A phenylalanine on one of the target's helices sat at the heart of this binding site, with a leucine and a tryptophan close by and several loops around them. The target was diadenosine tetraphosphate (Ap4A) hydrolase from Actinomycetota, and the binder was a 73-residue minibinder that met it with two helices. All structures and binding effects described here were computed, and none was measured.

Target sequence: MDDVTGCLACDLTAGRAAVPGGRVHQTPHWVVEHCVGPLGVGTLIVKPLRHVVQVAELTEGESAELGPLLRRTGSAVTALTSPEQVYVCLWSHAGGRPGHIHFVVQPVRREDMNGHEQFGPALQLAMFQAGRTPDPQAVTAFVGRVRDHLAAQPS

Starting binder: GRARRARIARLRRLKRKSESLRRSLERRLARLQASPERGTPAGRAEIEMAYDFFDALKATLASIDAQLAALGA

Co-folded model of the target and the binder:
Amino acid sequence: MDDVTGCLACDLTAGRAAVPGGRVHQTPHWVVEHCVGPLGVGTLIVKPLRHVVQVAELTEGESAELGPLLRRTGSAVTALTSPEQVYVCLWSHAGGRPGHIHFVVQPVRREDMNGHEQFGPALQLAMFQAGRTPDPQAVTAFVGRVRDHLAAQPS
Amino acid sequence: GRARRARIARLRRLKRKSESLRRSLERRLARLQASPERGTPAGRAEIEMAYDFFDALKATLASIDAQLAALGA
């Protein structure tokens, strides 16, 4: 049983919960979508289709896809947001316990660093604290650009 | 001596800052959990992210306390 109703990641993948802009990309083992949390427009999520709560429990097939997918996803975010750096982080708790793992692919721009006078995890916290739910229409437009970028650079 | 006292002072400043951030995040989590929007995808994501940052702050504070204890502070 690899789908868990009530897990946000599974609910979004299954369509039980809506994600603005819909699914951005899918491989045999992974799905990419826009982050629904308060990090503004441009942050993507890369997560396994299967409900997996530990990186060590990824299958070899899942693991083989991850590096290339993160590179392609990071390339798209870089091209579309012109960031200082793209942070890729896996903090994946659900209610303080291990949850469905996901990689948050978050662009960090010079103005974010300057505006908060921070970088790294402190900046991520500051952006979260200041953040707002991204505008769904802006997300839909951004996702369209990501899809176009990925289609132009096939795996 | 002077180097040790400077390290203690820095750790204490970091502790106060981290505690302030923890309290702010606790208030945000409480507001989110009381919100009618907590069940929306955005609300659920925000709650999960708040828990992740809260756990990181707990680990940071524990590390600061251990370092202060090792310095006799």

That phenylalanine, target F128, lay against L25 and R28 of the binder's first helix and E46, M49, A50 and F53 of its second.

## Step 1: D52L and D55I

Both substitutions were on the second helix. D52 had touched target W91, S92 and H93, hydrogen-bonding to the histidine's backbone and side chain, while D55 only grazed H93 and G96. The pair was expected to leave the complex about as stable as before, and was not kept.

L52 touched only target W91, and I55 had no lasting partner. New hydrogen bonds from binder R28 and E48 may have offset those lost.

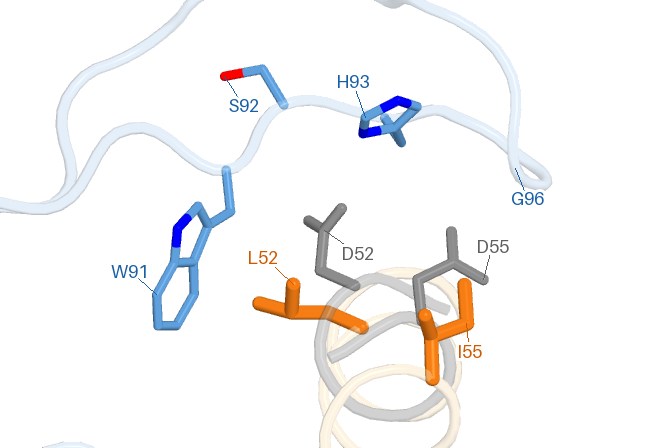
D52L and D55I beside target W91, S92, H93 and G96, with old side chains gray, new ones orange and target residues blue. Each close-up shows one of several predicted models, with close polar atoms joined by dashes; the text follows the consensus of the predictions, so the two can differ.

## Step 2: E26R and A56F

Neither E26 on the first helix nor A56 on the second had made steady contact with the target. With E26R and A56F applied, binding was presumably enhanced, and this became the best design so far.

F56 reached target P121, and binder L57 settled against target L125. R26 still had no partner, so added hydrophobic packing was the likelier explanation, although neither substitution was tested alone.

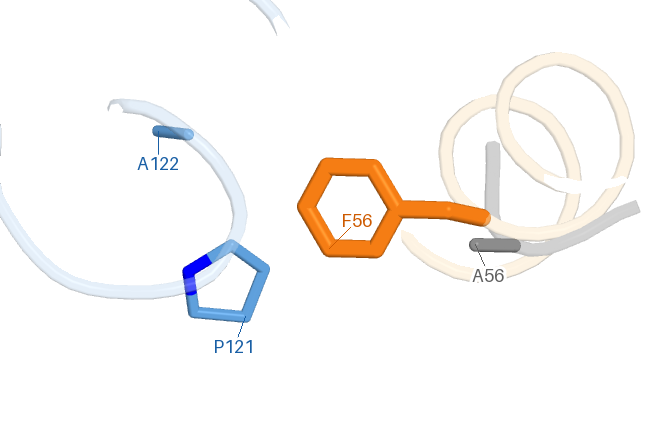
A56F beside target P121 and A122.

## Step 3: A42Y

A42, early in the second helix, had rested on target T133. After A42Y, the predicted affinity was lower, and alanine stayed.

Y42 added target P20 and V36, but binder D52 lost its hydrogen bond to the side chain of target H93. The bulky ring may have shifted the helix enough to outweigh its extra packing.

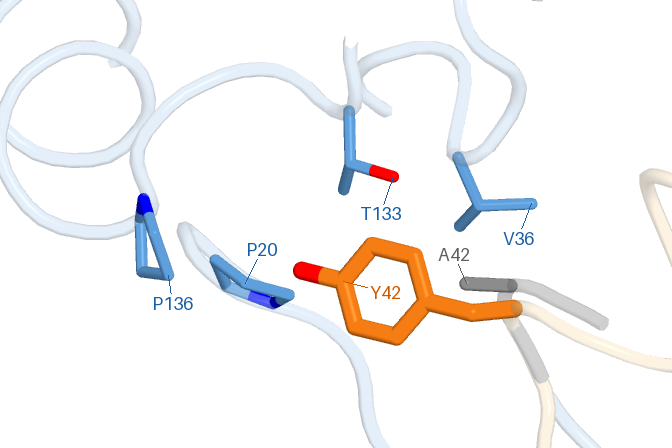
A42Y with target P20, V36, T133 and P136.

## Step 4: R44L and F53V

On the second helix, R44 had formed a salt bridge with target D11, hydrogen-bonded to the G6 backbone and leaned on L8. F53 had nestled among target W91, Q124, L125 and F128. The substitutions probably left the binder holding the target far less tightly, and were dropped.

L44 retained only target L8, and V53 only L125 and F128. The loss of the polar anchor, of the ring's reach, or of both could have been responsible.

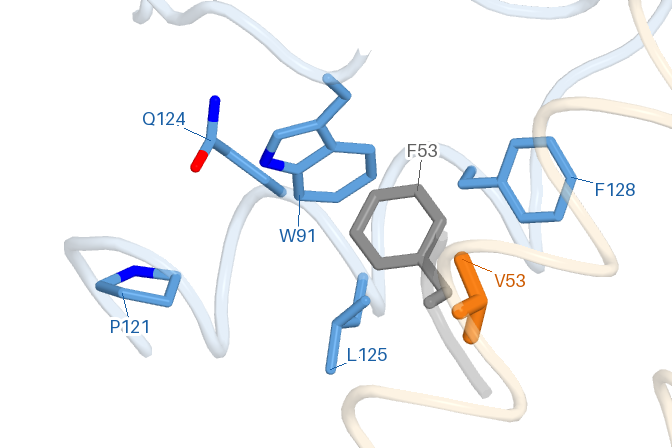
F53V among target W91, Q124, L125 and F128.

## Step 5: L21W and P41W

L21 on the first helix had lain against target L125, while P41 on the second brushed target L8, L12, A17, A18 and V36. Relative to the best design so far, the two tryptophans lowered the computed affinity and were set aside.

W21 still met target L125, and W41 lay against A18, P20 and V36. These contacts did not explain the decline.

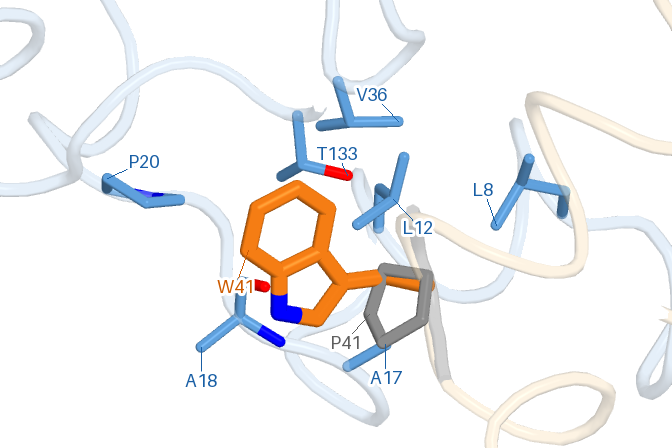
P41W near target A17, A18, P20 and V36.

## Step 6: R44N and F53Y

This step replaced the arginine that held target G6, L8 and D11, and the phenylalanine lodged between target W91 and the F128 helix. The pair was expected to weaken the complex greatly, and was discarded.

N44 scarcely reached target L8, whereas Y53 kept all the old ring's partners. Binder S24 also lost its hydrogen bond to target Q129. The missing arginine was a plausible cause, though burying a tyrosine hydroxyl could also have been costly.

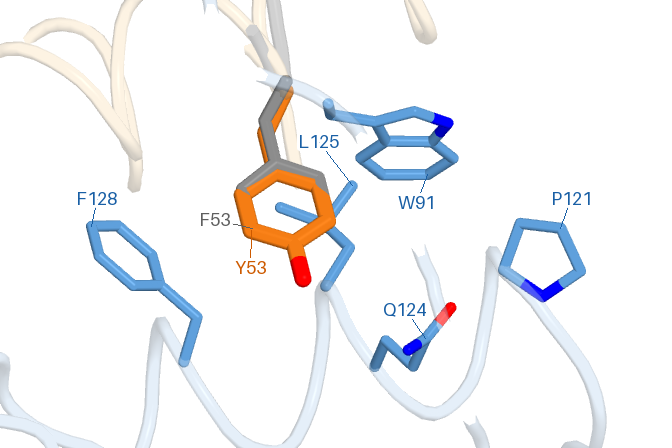
F53Y among target W91, Q124, L125 and F128.

## Step 7: P41I and R44A

P41 had only skimmed the target around L12, A17 and V36, next to R44's hold on target G6, L8 and D11. With both substitutions applied, binding was presumably much reduced, and neither was kept.

I41 made firmer contact with target L12, A17 and V36, but A44 touched nothing steadily, and binder D52 lost a hydrogen bond to target H93. The new packing apparently could not replace the arginine.

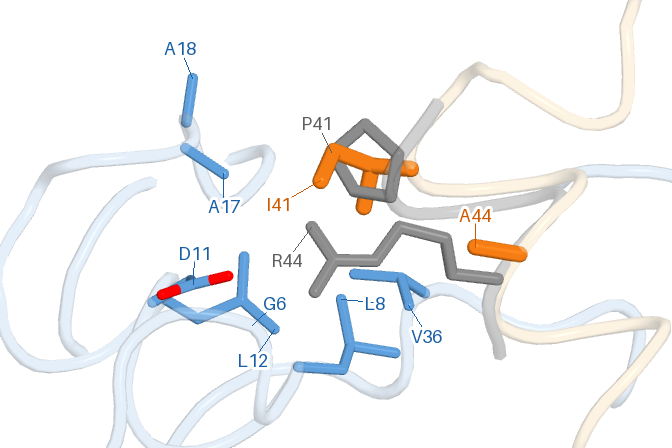
P41I and R44A with target G6, L8, D11, L12, A17 and V36.

## Step 8: A42L and E48D

A42 had touched target T133. In the best design so far, E48 on the same helix lay against target A94 and hydrogen-bonded to the G95 backbone. After A42L and E48D, the modelled affinity was about the same, and the pair was not adopted.

L42 added target V36, and D48 preserved both of glutamate's contacts, suggesting that a shorter side chain could serve this loop.

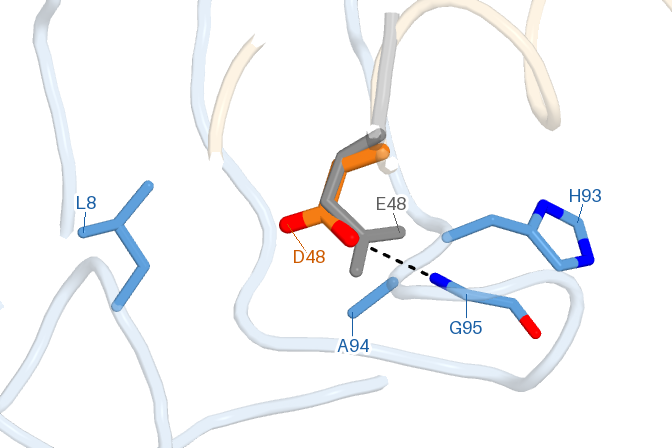
E48D beside target H93, A94 and G95.

## Step 9: R44M and E46R

R44 had been paired with target D11, and nearby E46 had rested against target P38 and F128. Probably, the two substitutions left the binder gripping less tightly, so they were dropped.

M44 touched only target L8. R46 kept glutamate's partners and hydrogen-bonded to the target G131 backbone, but binder S24 and R28 each lost a hydrogen bond. The polar losses seemed to outweigh the gain.

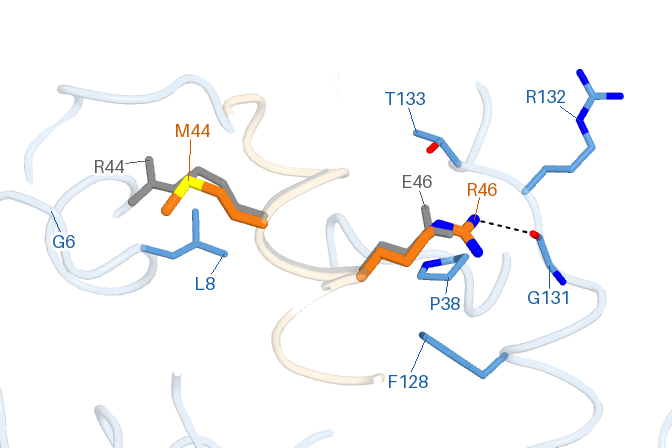
R44M and E46R with target G6, L8, P38, F128 and G131.

## Step 10: A45G and E46V

These second-helix neighbours had faced a target loop, A45 touching V36 and E46 touching P38 as well as F128. Relative to the best design so far, the predicted affinity was sharply lowered, and both were rejected.

G45 only grazed target L8 and V36, while V46 kept the same partners. Besides the lost methyl contact, the helix itself may have suffered, since glycine and β-branched valine are both poor helix formers.

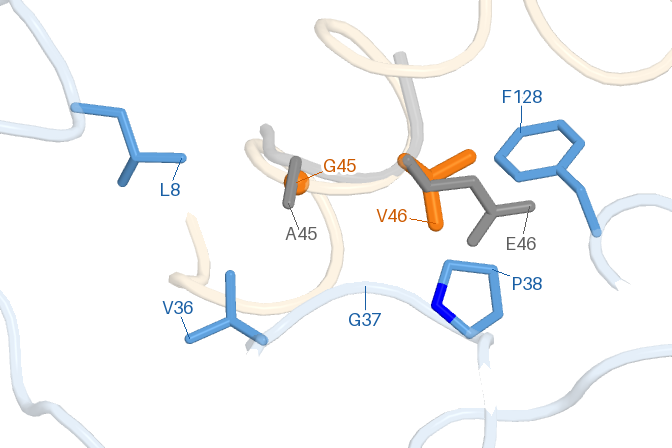
A45G and E46V with target L8, V36, P38 and F128.

## Step 11: E48N and A50I

E48 had engaged target A94 and G95, and A50, further along the second helix, had touched target F128. The pair was expected to strengthen the complex, and was carried forward.

N48 kept the hydrogen bond to the target G95 backbone and now lay against H93, while I50 remained on F128. Binder L25 gained target L125, and binder Y51 gained target G96. Fuller cover of F128, a neutral amide at the loop, or both may have helped.

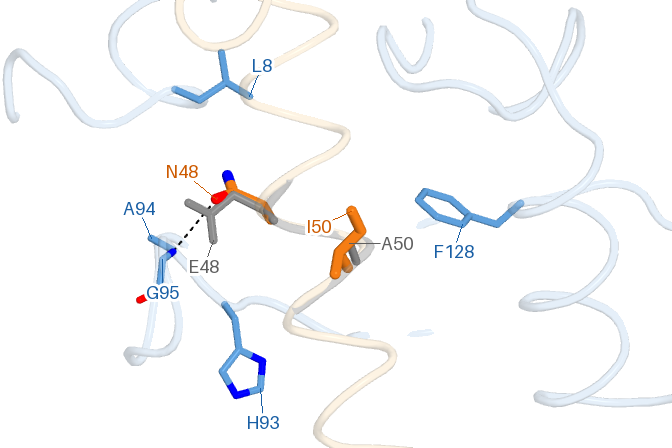
E48N and A50I with target H93, A94, G95 and F128.

## Step 12: M49S and D55N

M49, in the middle of the second helix, had reached target G37, L39 and F128, whereas D55 merely brushed target H93. With M49S and D55N applied, binding was presumably far weaker, and the pair was abandoned.

S49 retained only target F128, N55 had no steady partner, and binder L25, A45 and N48 each lost packing. A gap left by the long methionine was the likelier cause, though it was not isolated.

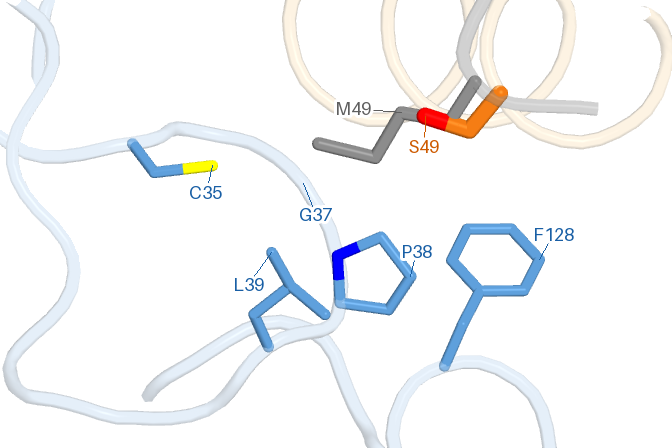
M49S beside target G37, L39 and F128.

## Step 13: L25W

L25 on the first helix had fitted against target L125 and F128. After L25W, the computed affinity was much lower, and leucine stayed.

W25 kept both partners and added packing and a hydrogen bond with target Q129. However, binder F53 lost target Q124, and binder F56 lost target A122, so the large indole may have wedged the surfaces apart.

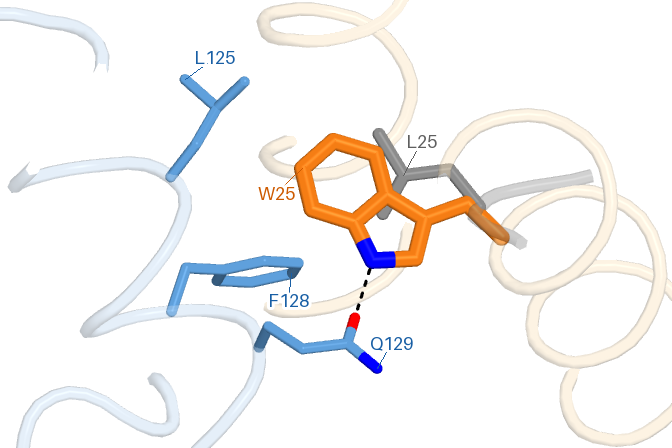
L25W against target L125, F128 and Q129.

## Step 14: Y51T

Y51 on the second helix had lain across target G95 and G96. Threonine probably left the binder less tightly bound, and was not retained.

T51 hardly reached target G96. Glycines expose their backbone, and a broad ring presumably covered it better than a short, branched side chain.

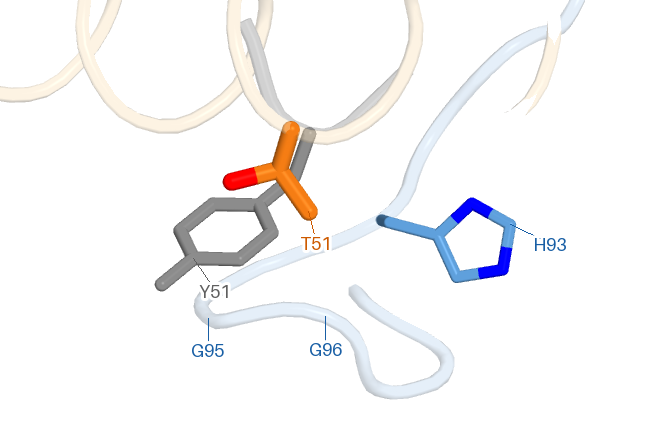
Y51T beside target H93, G95 and G96.

## Step 15: L21D

L21 had made a hydrophobic contact with target L125. Relative to the best design so far, L21D raised the predicted affinity, and it was kept.

D21 still touched target L125, and binder R28 lost a hydrogen bond to target Q129. The contacts offered no explanation for the gain.

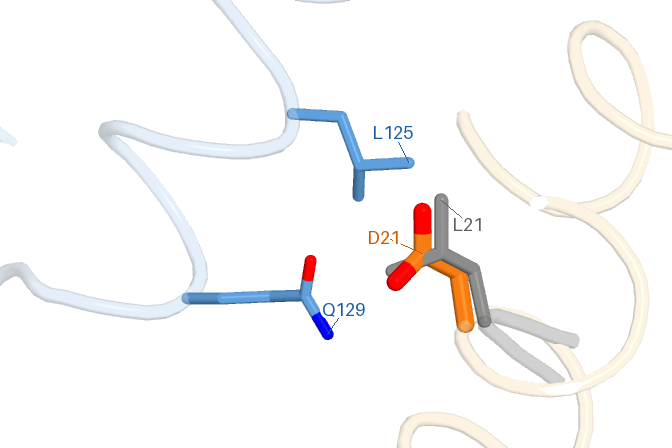
L21D near target L125 and Q129.

## Step 16: R44K and E46N

R44 had held target G6, L8 and D11, and E46 had met target P38 and F128. The pair was expected to leave the strength of the complex essentially unchanged, and was not adopted.

N46 kept both partners. K44 touched only target L8, with no salt bridge, so positive charge near target D11 may have mattered more than arginine's exact bonds.

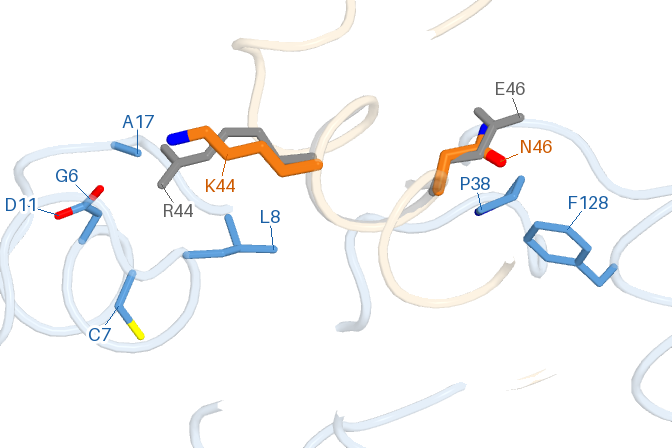
R44K and E46N with target G6, L8, D11, P38 and F128.

## The resulting design

The best design overall came from step 15 and carried L21D, E26R, E48N, A50I and A56F. It was predicted to bind far better than the start, with a confidently modelled interface.

Final binder: GRARRARIARLRRLKRKSESDRRSLRRRLARLQASPERGTPAGRAEINMIYDFFDFLKATLASIDAQLAALGA

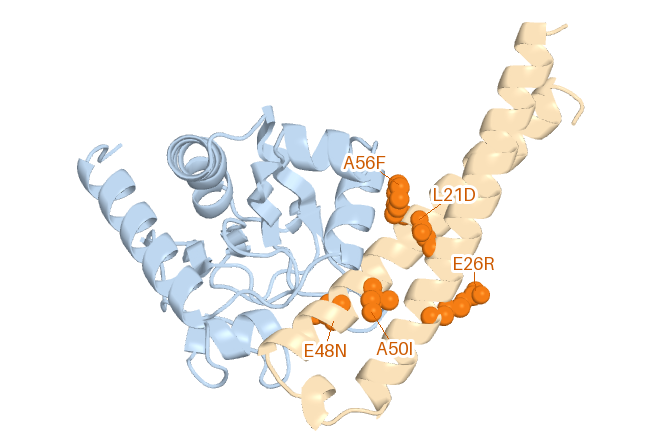
The final complex, with the target pale blue, the binder pale orange and side chains that differ from the start as orange spheres.

## What the target wanted

The predictions favored a hydrophobic core over target F128, L125 and W91. The binder supplied it with leucine at 25, a long methionine at 49, isoleucine at 50 and phenylalanine at 53, while a second phenylalanine at 56 extended it to target P121 and A122. Along the target loop from H93 to G96, they favored a hydrogen-bonding side chain at binder position 48 and an aromatic ring at 51, whereas the hydrogen bonds of D52 appeared replaceable. They also favored a positive residue at 44, near target D11, and aspartate over leucine at 21. Most of these preferences rested on paired substitutions, so individual contributions remained uncertain.

The predictions argued against large aromatics at binder positions 25 and 42, even though these added contacts, and against a short side chain at 51. On paired evidence, they also disfavored an uncharged residue at 44, smaller side chains at 49 and 53, tryptophans at 21 and 41, and poor helix formers at 45 and 46.